# Designing a minibinder against Bacillus DoxX

The binder covers a face of Bacillus DoxX built from beta strands and nearby loops, where greasy side chains lie among charged and polar ones. It is an 84-residue minibinder that meets this surface with three strands and a helix.

Target sequence: MNYKEKEFTLDLKEKIINIEQKLRNVSVQLLQKYAPLFVKKDMELFIELEKSKKDTFEIGYKSSILLAVTDAQGDMIDFYTIPIWECNRHFFGLPVSINLPGSKVMGELIDESEKDIQIELREHLEEFLELPD

Starting binder: SADLFGKVEGNDISVLVRFRDEDGEERQQTHTFKNVPLEQLDVVYEELKDFVRDVLKDHPEDLEAILEKLRAFIERVKERMENQ

Backbone model:
């Protein structure tokens, strides 16, 4: 779901924060469920909600769910992210960090249900369990 | 200390930066570009350098090493794309 800057209302901000909180709760539940399986393979699982900035409508704000797996030495084996909300300035279809003439501020919000996100996360967790150790 | 991991999946380019915050806890931040053609790779590289600089703004001691890891990763991506 895409939003223009004029649509950055308090109601939208509250919607985004509520989705972030629900998906943070999903991340905690899945981590508790799956972490022991990775320990058996001498790996460590991380499932975290990332936020790159404090303000939901700040340009460059990104929230996402990170799945990551490390080996016994702490070296990264693989990772996967599901973006929740991204607020960026766009120029010719690319996010840019500076205010160029003709650029526009756009937001993109995850439009999958919590149930569908849980299914997607579980599918990736099962793939990670098949990684060689 | 800090580290950087790159991943290419199809034409999607992802970078994860791992660092230790002021409280000593491990933190990770990621940045992803979807459907990156070869001719846009230089733009993506510049944006990823800005991402790394922002993530590591409080860790200047790590910045040069992590920017070099990014450079090496982008060079491998470029070679892969040129050989397709």
């Amino acid at each position: 779901m895409n939003y223009k800057e004029k649509e950055f209302t308090l109601d939208l901000k509250e919607k985004i924060i509520n989705i972030e909180q629900k998906l943070r709760n999903v991340s905690v539940q899945l981590l508790q469920k799956y972490a022991p399986l990775f320990v058996k393979k001498d790996m460590e699982l991380f499932i975290e909600l990332e936020k790159s900035k404090k303000d939901t409508f700040e340009i460059g704000y990104k929230s996402s769910i990170l799945l990551a797996v490390t080996d016994a030495q702490g070296d990264m084996i693989d990772f996967y992210t599901i973006p929740i909300w991204e607020c960026n300035r766009h120029f010719f279809g690319l996010p840019v960090s500076i205010n160029l003439p003709g650029s526009k501020v756009m937001g993109e919000l995850i439009d999958e249900s919590e149930k569908d996100i849980q299914i997607e996360l579980r599918e990736h967790l099962e793939e990670f369990l098949e990684l060689p150790d | 200390s800090a580290d950087l991991f790159g991943k290419v999946e199809g034409n999607d380019i992802s970078v994860l930066v791992r660092f230790r915050d002021e409280d000593g806890e491990e933190r990770q931040q990621t940045h992803t570009f979807k459907n990156v053609p070869l001719e846009q790779l230089d733009v993506v590289y510049e944006e990823l350098k800005d991402f790394v600089r922002d993530v590591l703004k409080d860790h200047p001691e790590d910045l040069e090493a992590i920017l070099e890891k990014l450079r090496a990763f982008i060079e491998r991506v470029k070679e892969r794309m040129e050989n397709q």

All structures and binding outcomes here are computed, not measured. Each step makes substitutions in the baseline, the best binder so far, and is compared with it.

## Step 1

What would you anticipate from methionine in place of Phe5, alanine in place of Phe33 and arginine in place of Glu47?

Prediction: Essentially no change. Met5 keeps the target's Met76 and adds Ile77 and Phe79, while positions 33 and 47 let go of the target's Pro95–Ser97 stretch. Gains and losses may cancel, and the baseline stays.

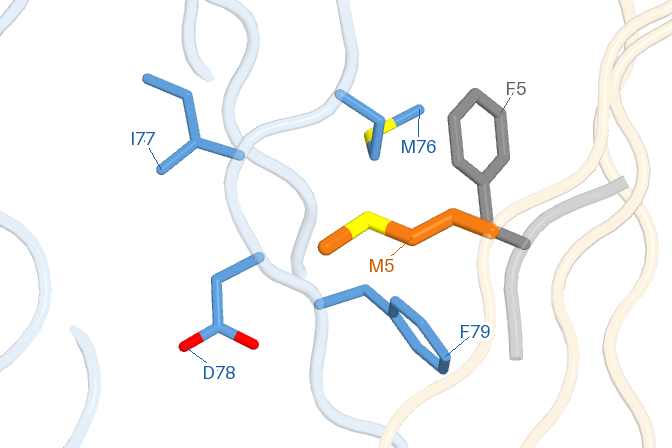
Methionine in place of Phe5 beside target Met76 to Phe79, with the old side chain gray, the new orange and target residues blue. The close-ups each come from a single predicted structure, whose polar contacts are dashed; the discussion ignores those that don't recur across predictions.

## Step 2

Does the binder attach better with tyrosine in place of Phe33?

Prediction: No, it attaches less well. Phe33 rests against the target's Pro95, and the added hydroxyl may suit that nonpolar contact poorly, though the variant has no reliable pose to inspect. The baseline stays.

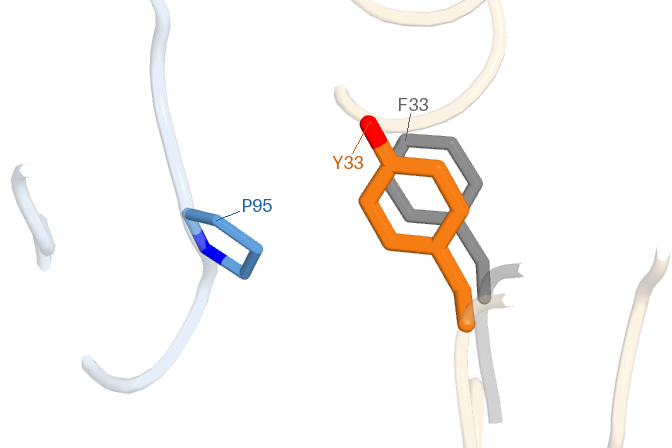
Tyrosine in place of Phe33, with target Pro95.

## Step 3

What do isoleucine in place of Lys7 and isoleucine in place of Leu16 do to binding?

Prediction: They impair it and are dropped. The pose is uncertain, but isoleucine cannot reproduce Lys7's salt bridge to the target's Asp78. Leu16's contacts with target Leu66, Met76 and Phe79 may also be affected.

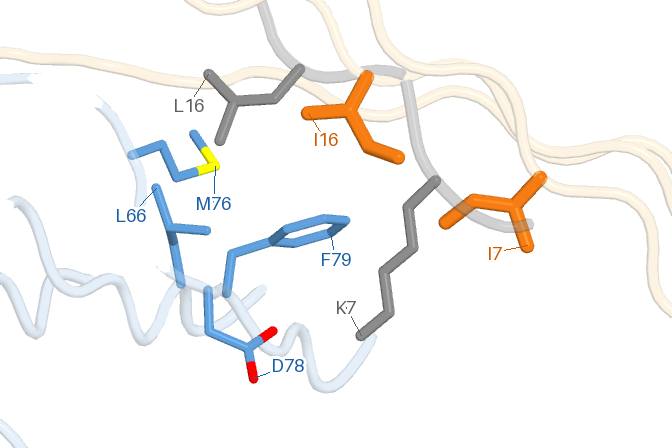
Isoleucine in place of both Lys7 and Leu16, with target Leu66, Met76, Asp78 and Phe79.

## Step 4

What is the likely effect of glutamine in place of Arg18 and leucine in place of Gln28?

Prediction: Likely a gain, and both are kept. Gln18 preserves a hydrogen bond to the target's Gly74 backbone. On the third strand, Gln28 touches only target Leu66, whereas Leu28 also reaches Phe46 and Met76, plausibly a better match for this greasy patch.

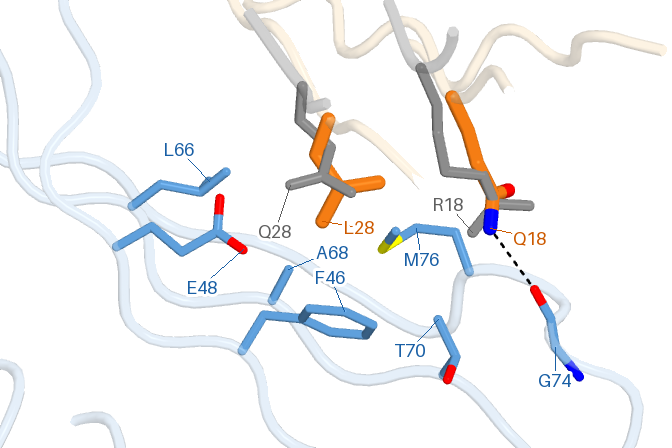
Leucine in place of Gln28 and glutamine in place of Arg18, with target Phe46, Leu66, Gly74 and Met76.

## Step 5

How does a variant with tyrosine in place of Phe5, asparagine in place of Lys7 and glycine in place of Gln40 compare?

Prediction: It falls short of the baseline, which stays. Tyr5 adds a hydrogen bond to the target's Met76 backbone, but Asn7 loses the Asp78 salt bridge and Gly40 only grazes target Leu94. Either loss could matter.

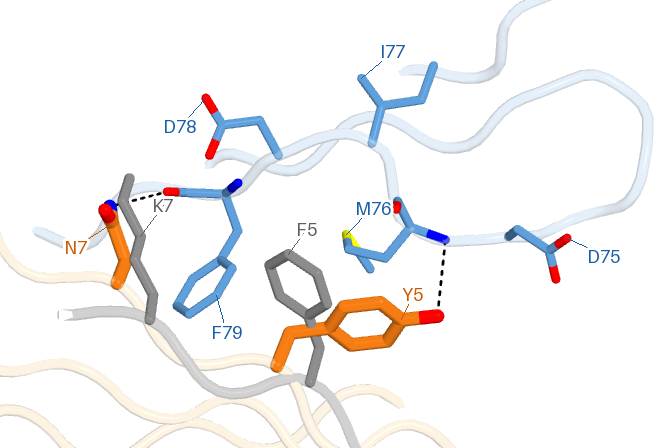
Tyrosine in place of Phe5 and asparagine in place of Lys7, with target Met76, Asp78 and Phe79.

## Step 6

What would you expect from lysine in place of Phe5, methionine in place of Glu26 and arginine in place of Gln40?

Prediction: Essentially no change, so none is kept. Lys5 still lies against the target's Met76 and Phe79, and Arg40 against Leu94. Met26 removes a like-charge pairing with target Glu44 and touches Phe46 and Gly74, without evident net benefit.

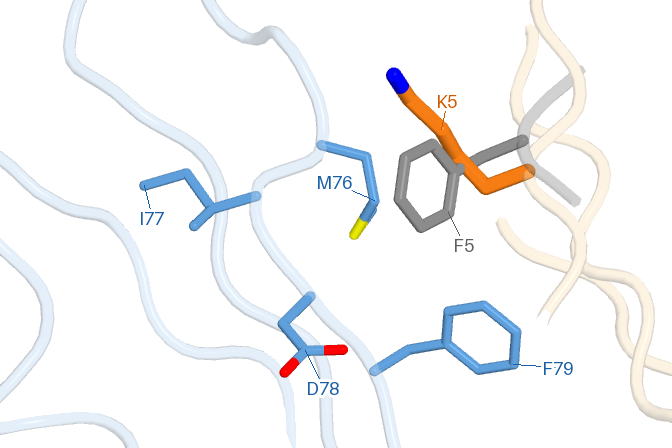
Lysine in place of Phe5, with target Met76 to Phe79.

## Step 7

Is attachment better with arginine in place of Thr32, tryptophan in place of Gln40 and leucine in place of Val44?

Prediction: No, it is weaker, and the baseline stays. Arg32 gains a hydrogen bond to the target's Thr81 backbone, Trp40 adds target Phe92, and Leu44 reaches Leu94. These extra contacts do not explain the decline.

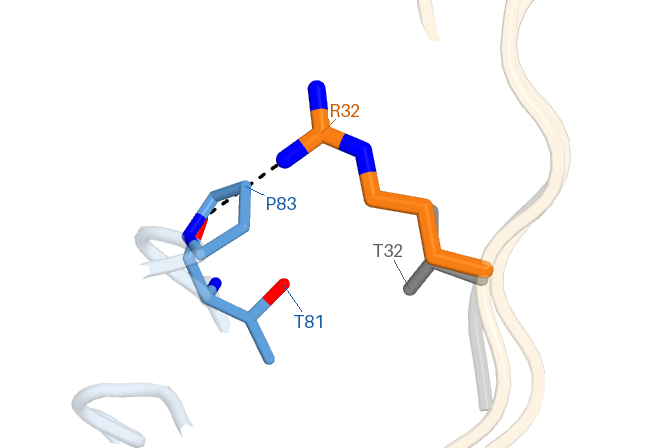
Arginine in place of Thr32, with target Thr81 and Pro83.

## Step 8

What does isoleucine in place of Leu16 do alone?

Prediction: It enhances binding and is kept. This second-strand position touches the same target residues, Leu66, Met76 and Phe79, so the reason is unclear. The result casts suspicion on the Lys7 substitution in step 3, although the baseline differs.

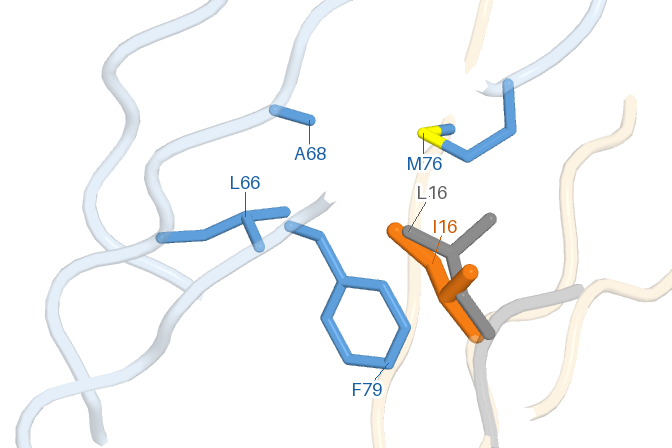
Isoleucine in place of Leu16, with target Leu66, Met76 and Phe79.

## Step 9

What is the likely effect of alanine in place of Lys7 and valine in place of Ile16?

Prediction: Likely a large loss, and neither is kept. No dependable pose emerges. Alanine cannot pair with the target's Asp78, and valine offers less surface to the greasy patch, so both may contribute.

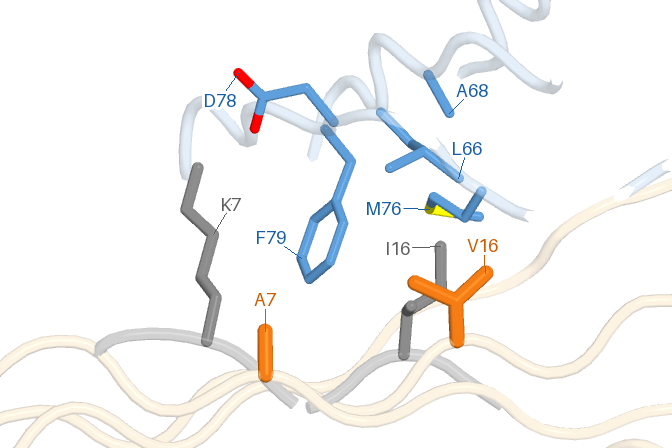
Alanine in place of Lys7 and valine in place of Ile16, with target Leu66, Met76, Asp78 and Phe79.

## Step 10

How does a variant with leucine in place of Phe5, leucine in place of Ile16 and serine in place of Thr30 compare?

Prediction: It outperforms the baseline and replaces it. Both leucines keep their predecessors' target partners. Ser30 retains hydrogen bonds to target Glu50 but sheds threonine's other contacts, while the binder's Asp3 gains target Met76. The strands may settle more comfortably, though no single substitution can be credited.

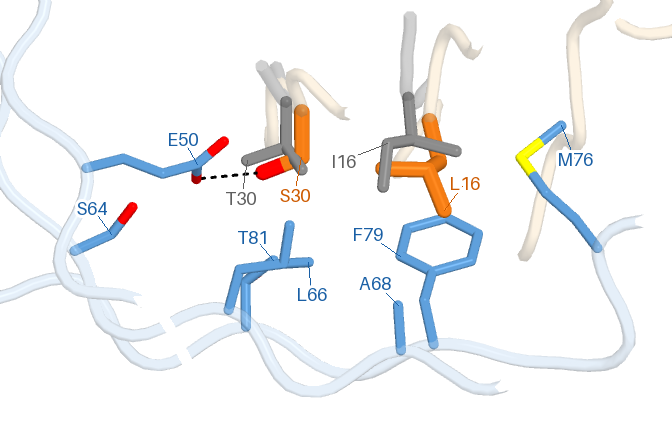
Serine in place of Thr30 and leucine in place of Ile16, with target Glu50, Leu66, Met76 and Phe79.

## Step 11

What would you anticipate from asparagine in place of His31, serine in place of Thr32 and isoleucine in place of Val43?

Prediction: An improvement, and all three carry forward. His31 only brushes the target's Lys62, whereas Asn31 hydrogen-bonds to it, a possible source of the gain. Ser32 keeps its backbone bond to Lys62, and Ile43 still meets target Leu94.

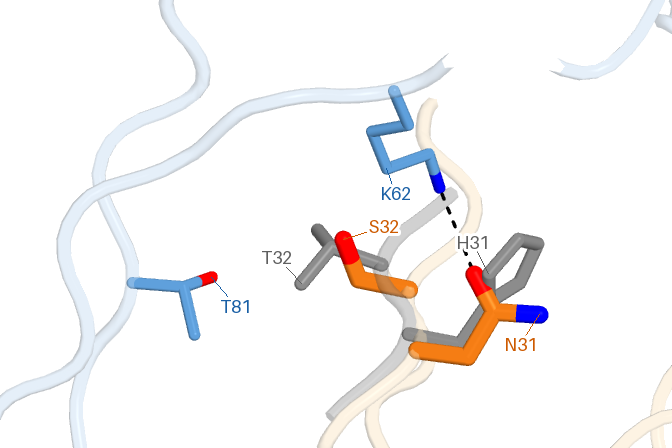
Asparagine in place of His31 and serine in place of Thr32, with target Lys62 and Thr81.

## Step 12

Does the binder attach better with arginine in place of Lys7, phenylalanine in place of Leu16 and histidine in place of Gln18?

Prediction: No, far less well, and the baseline stays. Arginine preserves the charge, but the bulkier side chains may crowd the target's Met76 and Phe79. Without a trustworthy pose, that remains a guess.

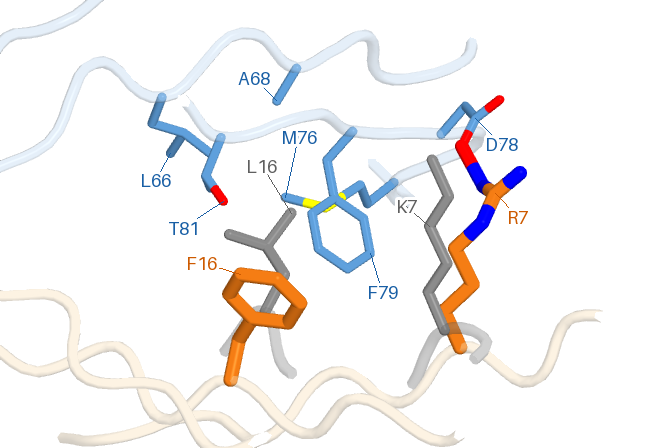
Arginine in place of Lys7 and phenylalanine in place of Leu16, with target Leu66, Met76, Asp78 and Phe79.

## Step 13

What do phenylalanine in place of Leu5, phenylalanine in place of Val15 and lysine in place of Glu47 do?

Prediction: They greatly impair binding and are dropped. Phe5 keeps the target's Met76 but loses Phe79, which position 15 still only skims. Lys47 trades hydrogen bonds to target Ser97 for contact with Pro95.

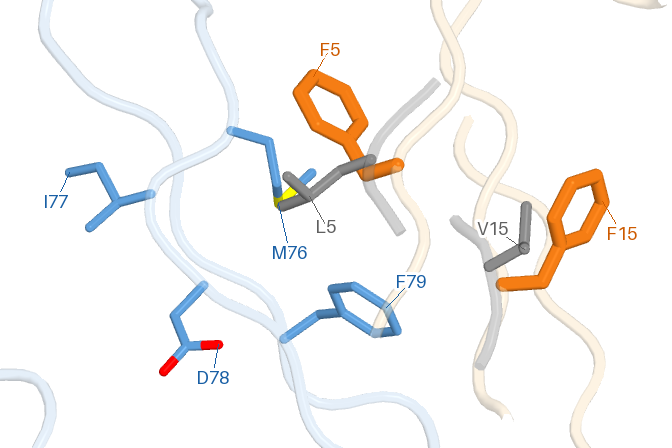
Phenylalanine in place of both Leu5 and Val15, with target Met76 to Phe79.

## Step 14

What is the likely effect of alanine in place of Lys34 and arginine in place of Ile43?

Prediction: Likely a gain, and both are kept. Ala34, in a loop, gives up the target's Pro83. On the helix, Arg43 exchanges target Leu94 for Pro95, lying against it and hydrogen-bonding to its backbone. A long side chain with a polar tip may suit this loop. The binder's Ser32 also gains a bond to target Thr81.

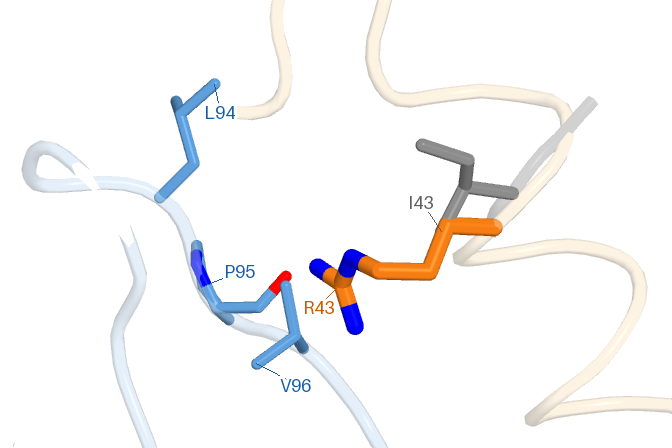
Arginine in place of Ile43, with target Leu94, Pro95 and Val96.

## Step 15

How does a variant with phenylalanine in place of Leu5 and alanine in place of Asn31 compare?

Prediction: It falls far short, and the baseline stays. Phe5 again misses the target's Phe79, and Ala31 loses the Lys62 hydrogen bond. As in step 13, the binder's Asp3 and Gln18 leave target Met76, suggesting that the ring disturbs its neighbours in these later designs.

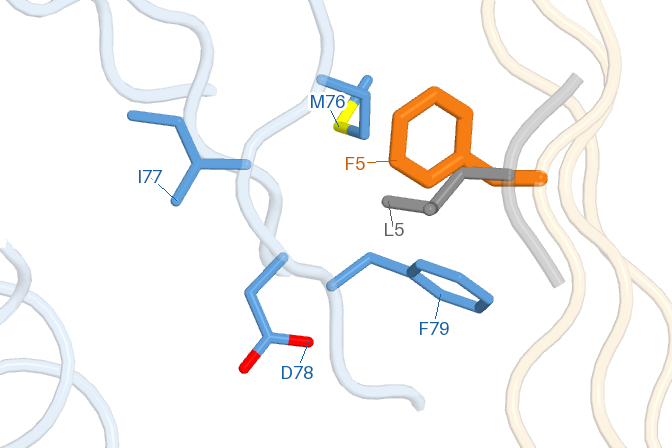
Phenylalanine in place of Leu5, with target Met76 to Phe79.

## Step 16

What would you expect from phenylalanine in place of Leu5, glycine in place of Ser32 and methionine in place of Gln40?

Prediction: A steep decline, so none is kept. The binder shifts, with Phe5 leaving the target's Phe79 for Thr70 while retaining Met76. Gly32 loses the bonds to target Lys62 and Thr81, Met40 finds no lasting partner, and Lys7's salt bridge breaks.

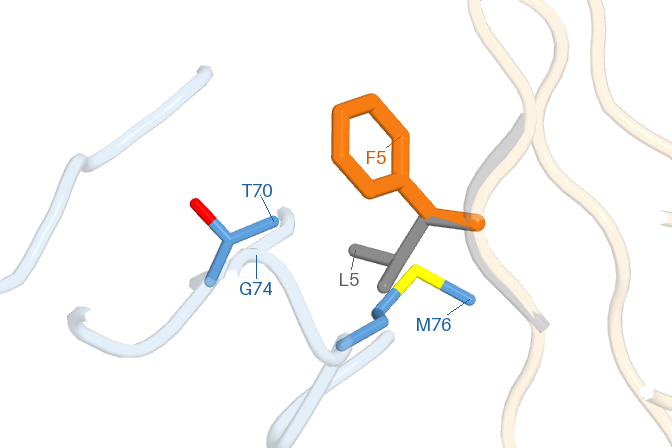
Phenylalanine in place of Leu5 near target Thr70, Gly74 and Met76, with the old binder laid onto the new pose.

## Step 17

Is attachment better with alanine in place of Leu16?

Prediction: No, it is far weaker, and the baseline stays. Alanine still touches the target's Met76 and Phe79 but no longer reaches Leu66, probably leaving the greasy patch underfilled.

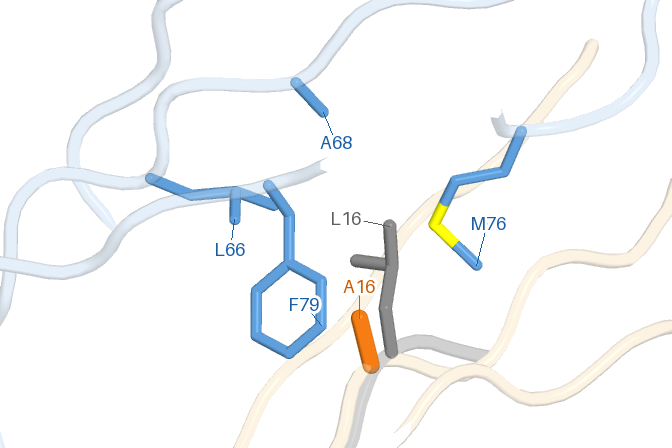
Alanine in place of Leu16, with target Leu66, Met76 and Phe79.

## Step 18

What do tyrosine in place of Leu5 and tyrosine in place of Lys7 do?

Prediction: They severely impair binding and are dropped. Tyr7 lies along the target's Met76 to Phe79 but loses both the salt bridge and the hydrogen bond to Phe79's backbone. The pose moves, and the binder's Tyr5 and Leu16 both lose target Phe79.

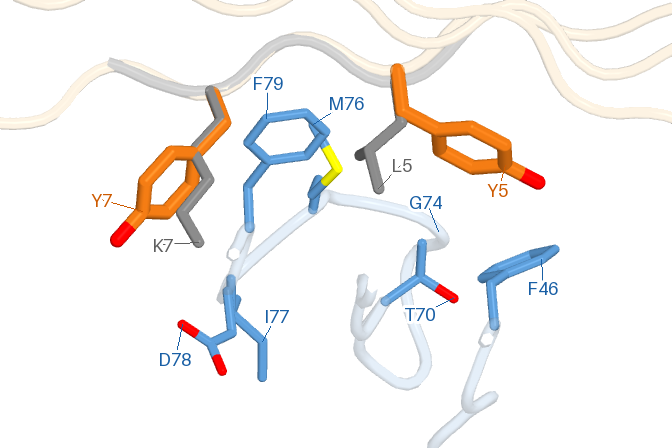
Tyrosine in place of both Leu5 and Lys7 near target Thr70 and Met76 to Phe79, with the old binder laid onto the new pose.

## What this target wants

The best design comes from step 14 and is predicted to bind far better than the start, with a confidently modelled interface. It carries Leu5, Gln18, Leu28, Ser30, Asn31, Ser32, Ala34 and Arg43.

Final binder: SADLLGKVEGNDISVLVQFRDEDGEERLQSNSFANVPLEQLDRVYEELKDFVRDVLKDHPEDLEAILEKLRAFIERVKERMENQ

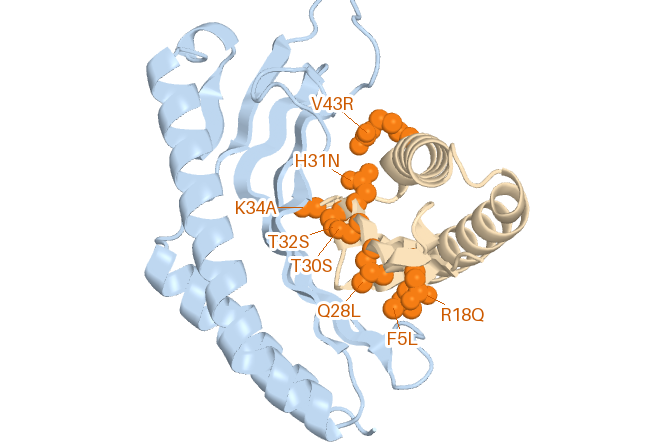
The final complex, target pale blue and binder pale orange, with side chains that differ from the start as orange spheres.

The predictions favor medium-sized aliphatic side chains over the target's Phe46, Leu66, Met76 and Phe79: leucine at binder positions 5 and 28, and leucine or isoleucine at 16. Around that patch they favor hydrogen bonding, from Gln18 to target Gly74, from Ser30, Asn31 and Ser32 to target Glu50, Lys62 and Thr81, and from Arg43 to target Pro95. Most of these choices arrive in groups, so their individual worth is uncertain.

They also favor keeping Lys7 opposite target Asp78, since every variant replacing it does worse, though always alongside other substitutions. The changes to avoid are alanine at 16, tyrosine at 33 and, once the surrounding strands take their later form, probably an aromatic ring at 5.